# Nanobody design against a pyridoxamine 5'-phosphate oxidase family protein

The target is a pyridoxamine 5'-phosphate oxidase family protein from Natrialbaceae, and the chain shown may be one domain of it.

Target sequence: MPPEFTESETELSHEACEEILRDRGTGVLSLASGDEAYAVPISFGYAGETETVYVSFLGYSADSEKVAFAEDTSRASLVTYDVRGKFDWTSVVVRGPIREIDDDEWDGLVDAIEDNAWYPSLFSTSDPQGKLRGFALTVEELSGLEDDSGA

The site comprises a helical stretch from W106 to E114, loop residues between P120 and G130, and the strand residues S56, L58, K131 and L132. The binder is a 124-residue nanobody, numbered sequentially along its chain rather than by an antibody scheme.

Starting sequence: QVQLVESGGGLVQAGGSLTLSCVASGRRIIFLEMGWFRQAPGKEREFVAAINSFGGITNYADSVKGRFTISRDDAKNTVYLQMNSLKPEETAVYYCAAVYGVDDVDDPDDYKYWGQGTQVTVSS

This is the structural model for those sequences.
């Protein structure tokens, strides 16, 4: 009997997923080049009006890989989650196209990241940046699960 | 939007030192490429120094290398220009400038936000 997976888990509504995206500012962004996967922890912002997740990359040697993968990736995913205990957790998965932003989108990106991200450069401070680049992930698929039976 | 206010200009003797400050408001500067430019009477605005987002990379005009230092204090939302061994030809209005992601760091047309300028006068 695997009780921990069946009756205590609940699918989140679309609005509940959006609320989590508005409240959380860190997650894992998954990128691809061909069949090679590249996943990185990132800070993100969420613009609900356009259903868009914004991320920015700082220029390190490893960040040249992040940028190259982001440019190669047509559809990306982002996972944000919070595990407080075995029967007390939430997770949200975003899937959709990712692209580099245009110059006129910077104000919107900064608004979204400052609204819900703790630090724009979190996970990027180990290496200096040459140039800041911004990317937009359009939310085409949004799903979430939670278990709050042990809260 | 971003508003920039320079201070610290004034009259200084040749060989002296001066520190300029640029306080930003409206946005945190951590995302911004920040630069200093100057304009002498009858001349075009010229590049002095720049510091990238998060402060990892600096660039200087050849004429000021080794004498000027750009720095940033993101907690105070302020960019500094330390000017040492000043020369009379450095008399100019000094401008703070900012943009998200710059292609040509020494081109004033690549910068979107500008301060009002602060006068530096270096007397012989």
């Amino acid at each position: 009997m695997p009780p921990e997976f069946t009756e205590s888990e609940t699918e989140l509504s679309h609005e509940a997923c959006e609320e989590i995206l508005r409240d959380r500012g860190t997650g894992v962004l998954s990128l691809a080049s061909g069949d090679e996967a590249y996943a990185v922890p990132i800070s993100f912002g969420y613009a609900g009006e356009t259903e868009t997740v914004y991320v920015s990359f700082l220029g390190y040697s490893a960040d040249s890989e992040k940028v190259a993968f982001a440019e190669d990736t047509s559809r990306a995913s982002l996972v944000t989650y919070d595990v407080r205990g075995k029967f007390d957790w939430t997770s949200v998965v975003v899937r959709g196209p990712i692209r580099e932003i245009d110059d006129d989108e910077w104000d919107g990106l900064v608004d979204a990241i400052e609204d819900n991200a703790w630090y724009p450069s979190l996970f990027s401070t180990s290496d200096p940046q040459g140039k800041l680049r911004g990317f937009a992930l359009t939310v085409e698929e949004l799903s979430g699960l939670e278990d709050d039976s042990g809260a | 939007q971003v508003q920039l206010v320079e201070s610290g200009g004034g009259l200084v003797q040749a060989g002296g030192s001066l520190t300029l400050s640029c306080v930003a408001s409206g946005r945190r500067i951590i995302f911004l490429e920040m630069g200093w430019f100057r304009q002498a009477p009858g001349k075009e605005r010229e590049f002095v120094a720049a510091i990238n987002s998060f402060g990892g990379i600096t660039n200087y005009a050849d004429s000021v290398k080794g004498r000027f230092t750009i720095s940033r204090d993101d907690a105070k939302n302020t960019v500094y220009l330390q000017m040492n061994s000043l020369k009379p030809e450095e008399t100019a209005v000094y401008y703070c400038a900012a943009v998200y992601g710059v292609d040509d760091v020494d081109d004033p047309d690549d910068y979107k936000y500008w301060g009002q300028g602060t006068q530096v006068t270096v007397s012989s």

All structures and binding outcomes here are computational estimates, and none has been measured. Each trial edits the parent sequence, meaning the best design so far, and is compared with it. The starting design is the first parent sequence, and the model cannot place it reliably on the target.

Trial 1. N52->R and I57->F, both in CDR2, raise predicted affinity sharply. The binder now has a defined pose, with R52 grazing target residues P128, Q129, G130 and K131, and F57 resting on P128 and Q129. Both new side chains are larger, and an aromatic ring is a good partner for proline, so they may help seat CDR2 on the target loop. These light contacts hardly explain so large a gain, however, and neither edit can be credited alone. Both enter the parent sequence.

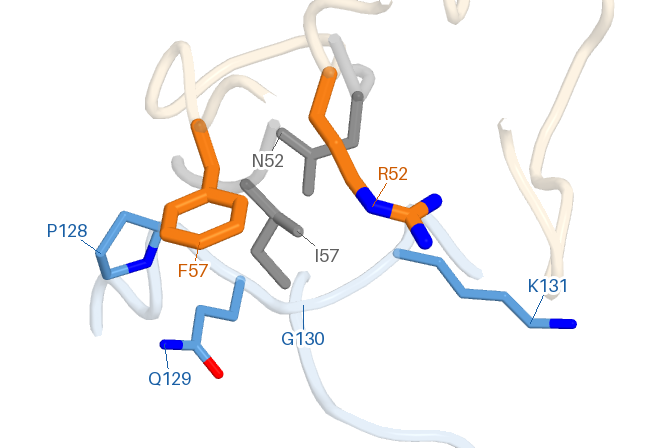
Binder edits I57->F and N52->R beside target P128, Q129, G130 and K131, with old side chains in gray, new ones in orange and target residues in blue. Only one of the repeated predictions is pictured each time, with dashes for its possible hydrogen bonds; the discussion ignores those that don't recur across predictions.

Trial 2. With R28->K in CDR1, G55->K in CDR2 and G101->S in CDR3, computed binding goes up. K28 lies against target E114, as the arginine did. G55 only brushed target P128, whereas K55 reaches L58, S121 and S126. G101 was in faint contact with target K131 and L132, while S101 sits against W106 and hydrogen bonds to the L132 backbone. Elsewhere, binder R27 gains a salt bridge to E114, F54 meets Y119, F57 trades Q129 for S126, and F31 loses I113 and L132. Giving the two glycine positions side chains plausibly fills out the interface, but the contributions cannot be separated. All three edits are carried forward.

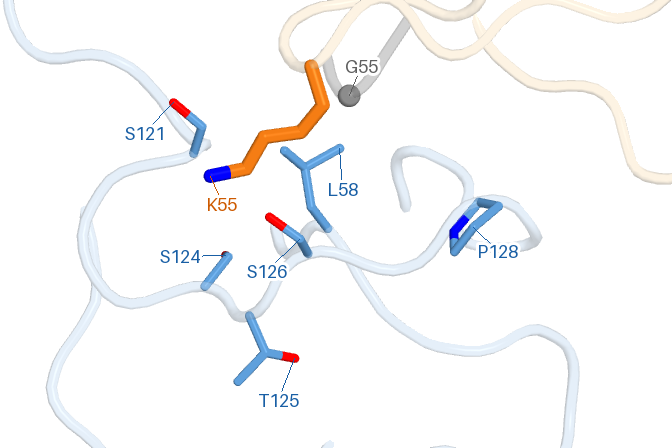
Binder edit G55->K with target L58, S121, S124, T125, S126 and P128.

Trial 3. Y100->F in CDR3 underperforms in silico. The tyrosine packs against target W106, D107 and V110 and hydrogen bonds to D107. Phenylalanine keeps W106 and V110 but loses D107 altogether. Since the two residues differ only by a hydroxyl, that hydrogen bond is the likely source of the difference. The parent sequence keeps Y100.

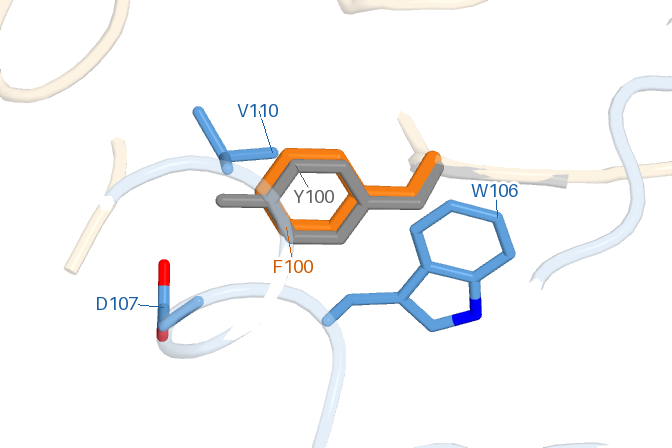
Binder edit Y100->F with target W106, D107 and V110.

Trial 4. Predicted affinity falls with S101->K in CDR3. The lysine still contacts target W106 and adds a salt bridge to target E100, but it gives up the hydrogen bond to the L132 backbone and comes close to the like charge of R133. Binder R52 gains a hydrogen bond to the P128 backbone, while binder D103 stops packing against K131. A long, charged side chain seems to cost more here than its salt bridge returns, and S101 stays.

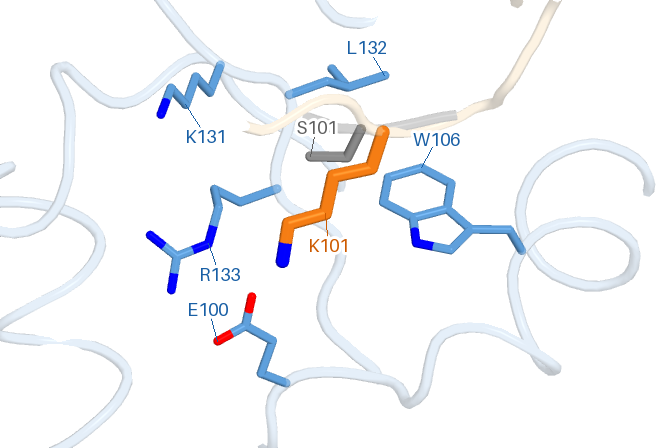
Binder edit S101->K with target E100, W106, K131, L132 and R133.

Trial 5. F57->L in CDR2 leaves computed binding about level. The phenylalanine lies along target S126, D127 and P128, and the leucine covers P128 and Q129 instead. This loop apparently does not require an aromatic partner. With no gain, the parent sequence is unchanged.

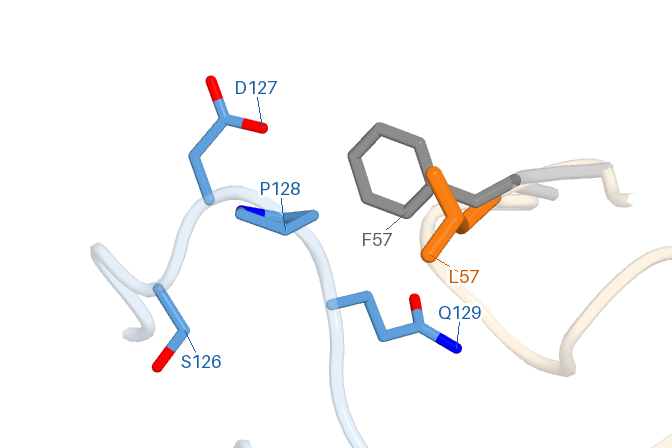
Binder edit F57->L with target S126, D127, P128 and Q129.

Trial 6. R27->H, I30->L and F31->L, all in CDR1, make the design far less likely to bind, by the model. No reliable pose remains. In the parent sequence, R27 forms salt bridges with target D107, D111 and E114, hydrogen bonds to the D107 backbone and lies against V110. I30 contacts Y119, and F31 contacts V110 and E114. Histidine is shorter than arginine and mostly neutral, so it would be a poor match for that acidic cluster, although either leucine could share the blame. The edits are dropped.

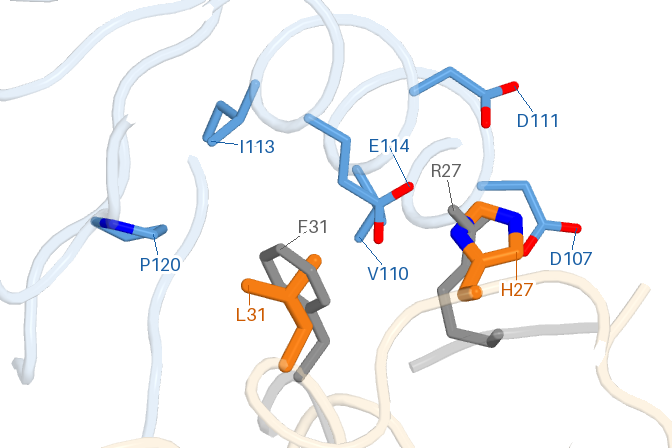
Binder edits R27->H and F31->L with target D107, V110, D111, I113, E114 and P120.

Trial 7. Y100->T in CDR3 is expected to hurt badly. The model no longer settles on a pose. Threonine has a hydroxyl, but it is probably too short to reach target D107 or to cover W106 and V110 as tyrosine does. Alongside the milder loss with phenylalanine, this suggests that the ring and its hydroxyl both matter. Y100 is retained.

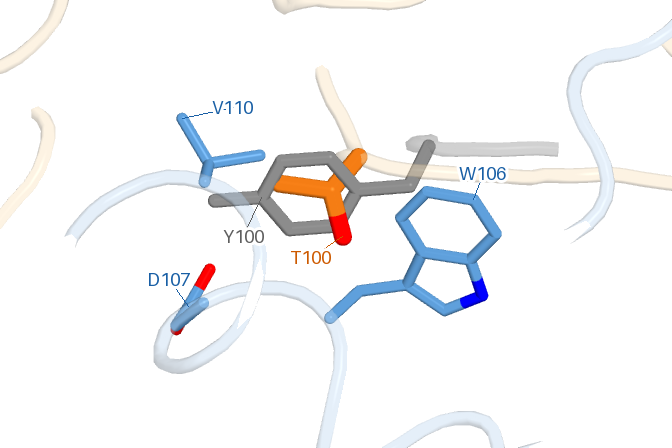
Binder edit Y100->T with target W106, D107 and V110.

Trial 8. Computed binding goes down steeply with Y100->D and S101->R in CDR3. The complex cannot be placed with confidence, so any explanation rests on the old contacts. Aspartate would remove the ring from target W106 and V110 and bring a negative charge toward D107. Arginine would replace the small serine at the L132 backbone with a long cation, as lysine did. Either could be harmful, and neither is kept.

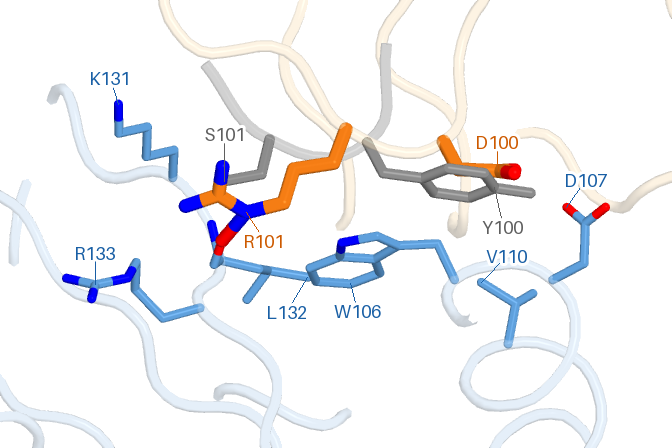
Binder edits S101->R and Y100->D with target W106, D107, V110, K131, L132 and R133.

Trial 9. The pair F57->W in CDR2 and S101->D in CDR3 underperforms by a wide margin in silico. W57 keeps target D127 and P128 but loses S126. D101 forms a salt bridge with target K131, yet it loses serine's contacts with W106 and L132 and sits near the target's own D103, a like charge. Binder I30 also leaves Y119, and binder D103 no longer packs against K131. Position 101 may be a poor place for either charge, though the bulky tryptophan cannot be ruled out as a cause. The parent sequence stands.

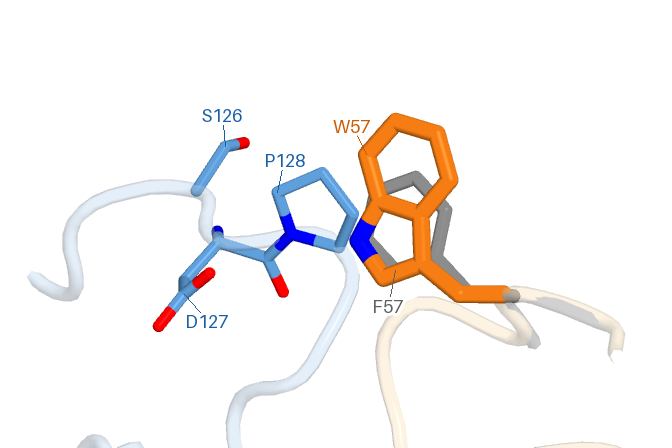
Binder edit F57->W with target S126, D127 and P128.

Trial 10. Combining F31->L in CDR1, K55->R in CDR2 and Y100->F in CDR3 makes predicted affinity fall sharply. The design has no dependable pose. In the parent sequence, F31 contacts target V110 and E114, K55 contacts L58, S121 and S126, and Y100 hydrogen bonds to D107. Y100->F alone costs less than this, so the smaller side chain at 31, the broader one at 55, or both probably add to the damage. None is adopted.

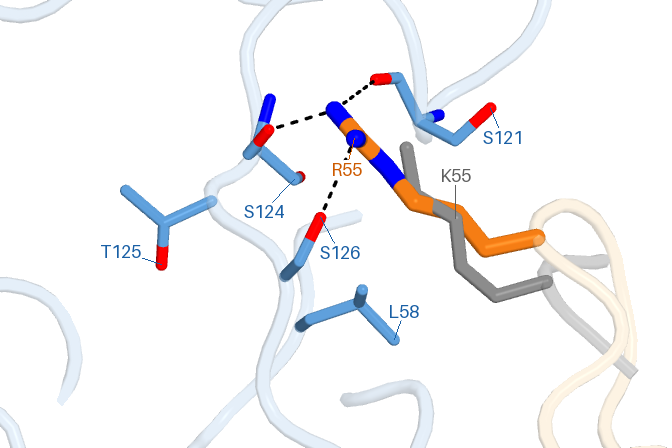
Binder edit K55->R with target L58, S121, S124, T125 and S126.

Trial 11. R27->I with F31->L, both in CDR1, is expected to hurt greatly. The model again finds no convincing pose. Isoleucine cannot form arginine's salt bridges with target D107, D111 and E114, and leucine offers less surface than phenylalanine to V110 and E114. F31->L has now appeared in three large predicted losses, but never alone, so its effect cannot be separated from that of losing R27 here. Both edits are set aside.

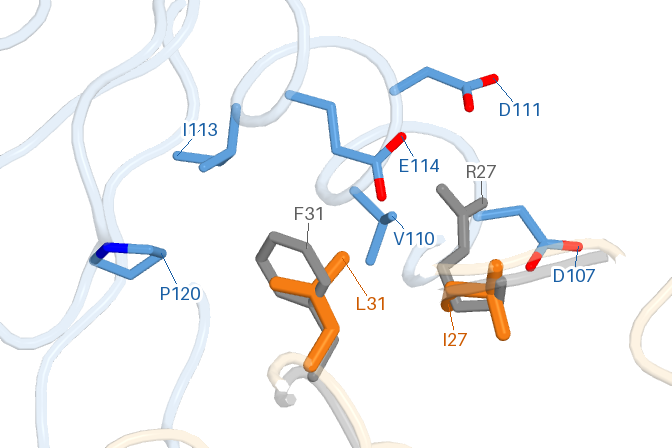
Binder edits R27->I and F31->L with target D107, V110, D111, I113, E114 and P120.

Trial 12. F31->W in CDR1 outperforms the parent sequence in silico. Phenylalanine contacts only target V110 and E114. Tryptophan keeps both, extends to L109, I113, P120 and L132, and hydrogen bonds to E114. The larger indole appears to fill a hydrophobic patch where helix, loop and strand meet, while its NH offers a donor that phenylalanine lacks. This single edit joins the parent sequence.

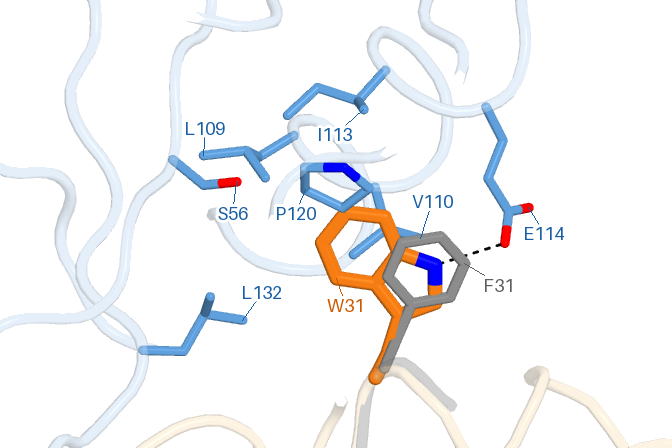
Binder edit F31->W with target S56, L109, V110, I113, E114, P120 and L132.

Trial 13. Predicted affinity holds roughly steady with F57->S in CDR2. The serine makes no lasting target contact, so the packing against S126, D127 and P128 disappears at no evident cost. Together with the leucine result, this suggests that position 57 contributes little once the rest of the interface is in place. F57 remains, as the edit brings no improvement.

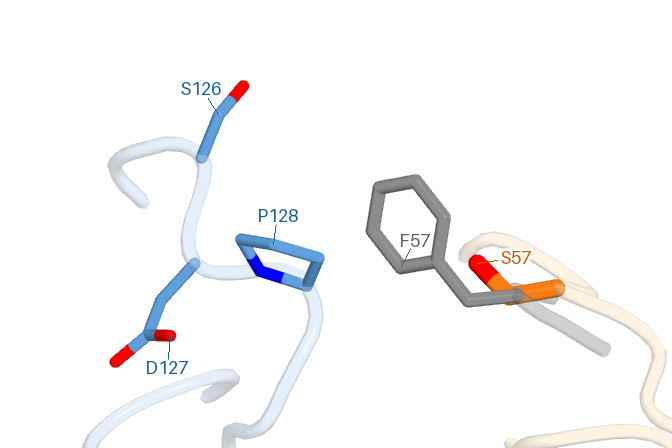
Binder edit F57->S with target S126, D127 and P128.

Trial 14. With R52->P and F54->M in CDR2 and D103->E in CDR3, the design is much less likely to bind, by the model. P52 loses arginine's light contact with target P128 through K131. M54 keeps P120 and S121 but exchanges L132 for L58 and Y119. E103 preserves the salt bridge to K131 without aspartate's packing against it. Binder K55 also loses L58, and F57 loses S126 and D127. The changes across CDR2 would fit a loop reshaped by proline, but no edit is isolated. The parent sequence does not change.

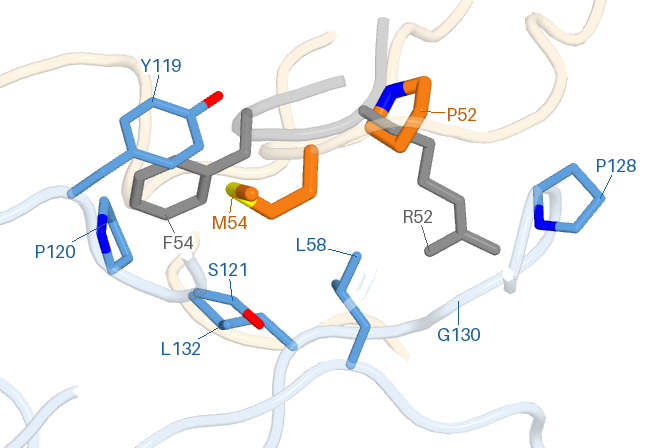
Binder edits F54->M and R52->P with target L58, Y119, P120, S121, P128, G130 and L132.

Trial 15. K55->F in CDR2 makes little difference to computed binding. In the current parent sequence the lysine packs only against target L58. Phenylalanine does the same, and binder F54 picks up L58 as well. A positive charge seems unnecessary here, since either a lysine's hydrocarbon stem or a ring can lie against leucine. K55 is kept.

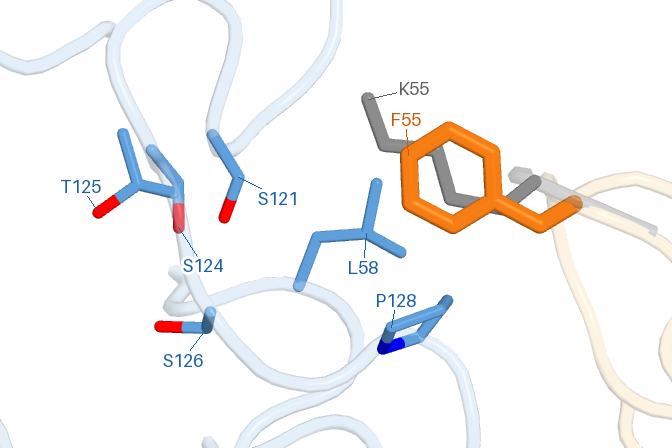
Binder edit K55->F with target L58, S121, S124, T125, S126 and P128.

The best design is the one from trial 12, carrying R28->K, F31->W, N52->R, G55->K, I57->F and G101->S. Its predicted binding is far better than that of the starting design, and its modelled interface is moderately confident.

Final sequence: QVQLVESGGGLVQAGGSLTLSCVASGRKIIWLEMGWFRQAPGKEREFVAAIRSFKGFTNYADSVKGRFTISRDDAKNTVYLQMNSLKPEETAVYYCAAVYSVDDVDDPDDYKYWGQGTQVTVSS

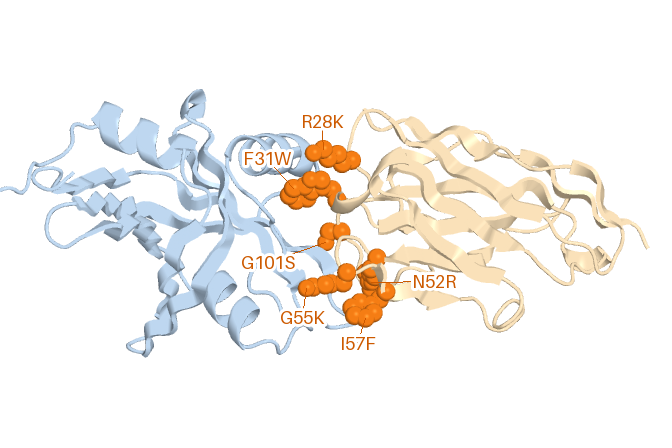
The whole final complex, with the target in pale blue, the binder in pale orange and side chains that differ from the start as orange spheres.

The predictions favor a binder that covers the hydrophobic face of the target helix while pairing with its acidic residues. Single edits give the firmest support at three binder positions. Position 31 does best with tryptophan, which spans target L109, V110, I113, P120 and L132 and hydrogen bonds to E114. Position 100 does best with tyrosine, with its ring on W106 and V110 and its hydroxyl at D107. Position 101 suits a small, neutral serine beside W106 and the L132 backbone.

The modelled interface also rests on binder R27 against target D107, D111 and E114, on F54 against P120, S121 and L132, and on binder D103 paired with K131. These and R52 are worth retaining, although each was replaced only alongside other edits. Positions 55 and 57 look more permissive, with phenylalanine tolerated at 55 and leucine or serine at 57.

The predictions argue against removing the ring or hydroxyl at 100 and against placing a charge at 101, even one that makes a new salt bridge. Less certainly, they disfavor losing the positive charge at 27, shrinking 31 to leucine and putting proline at 52.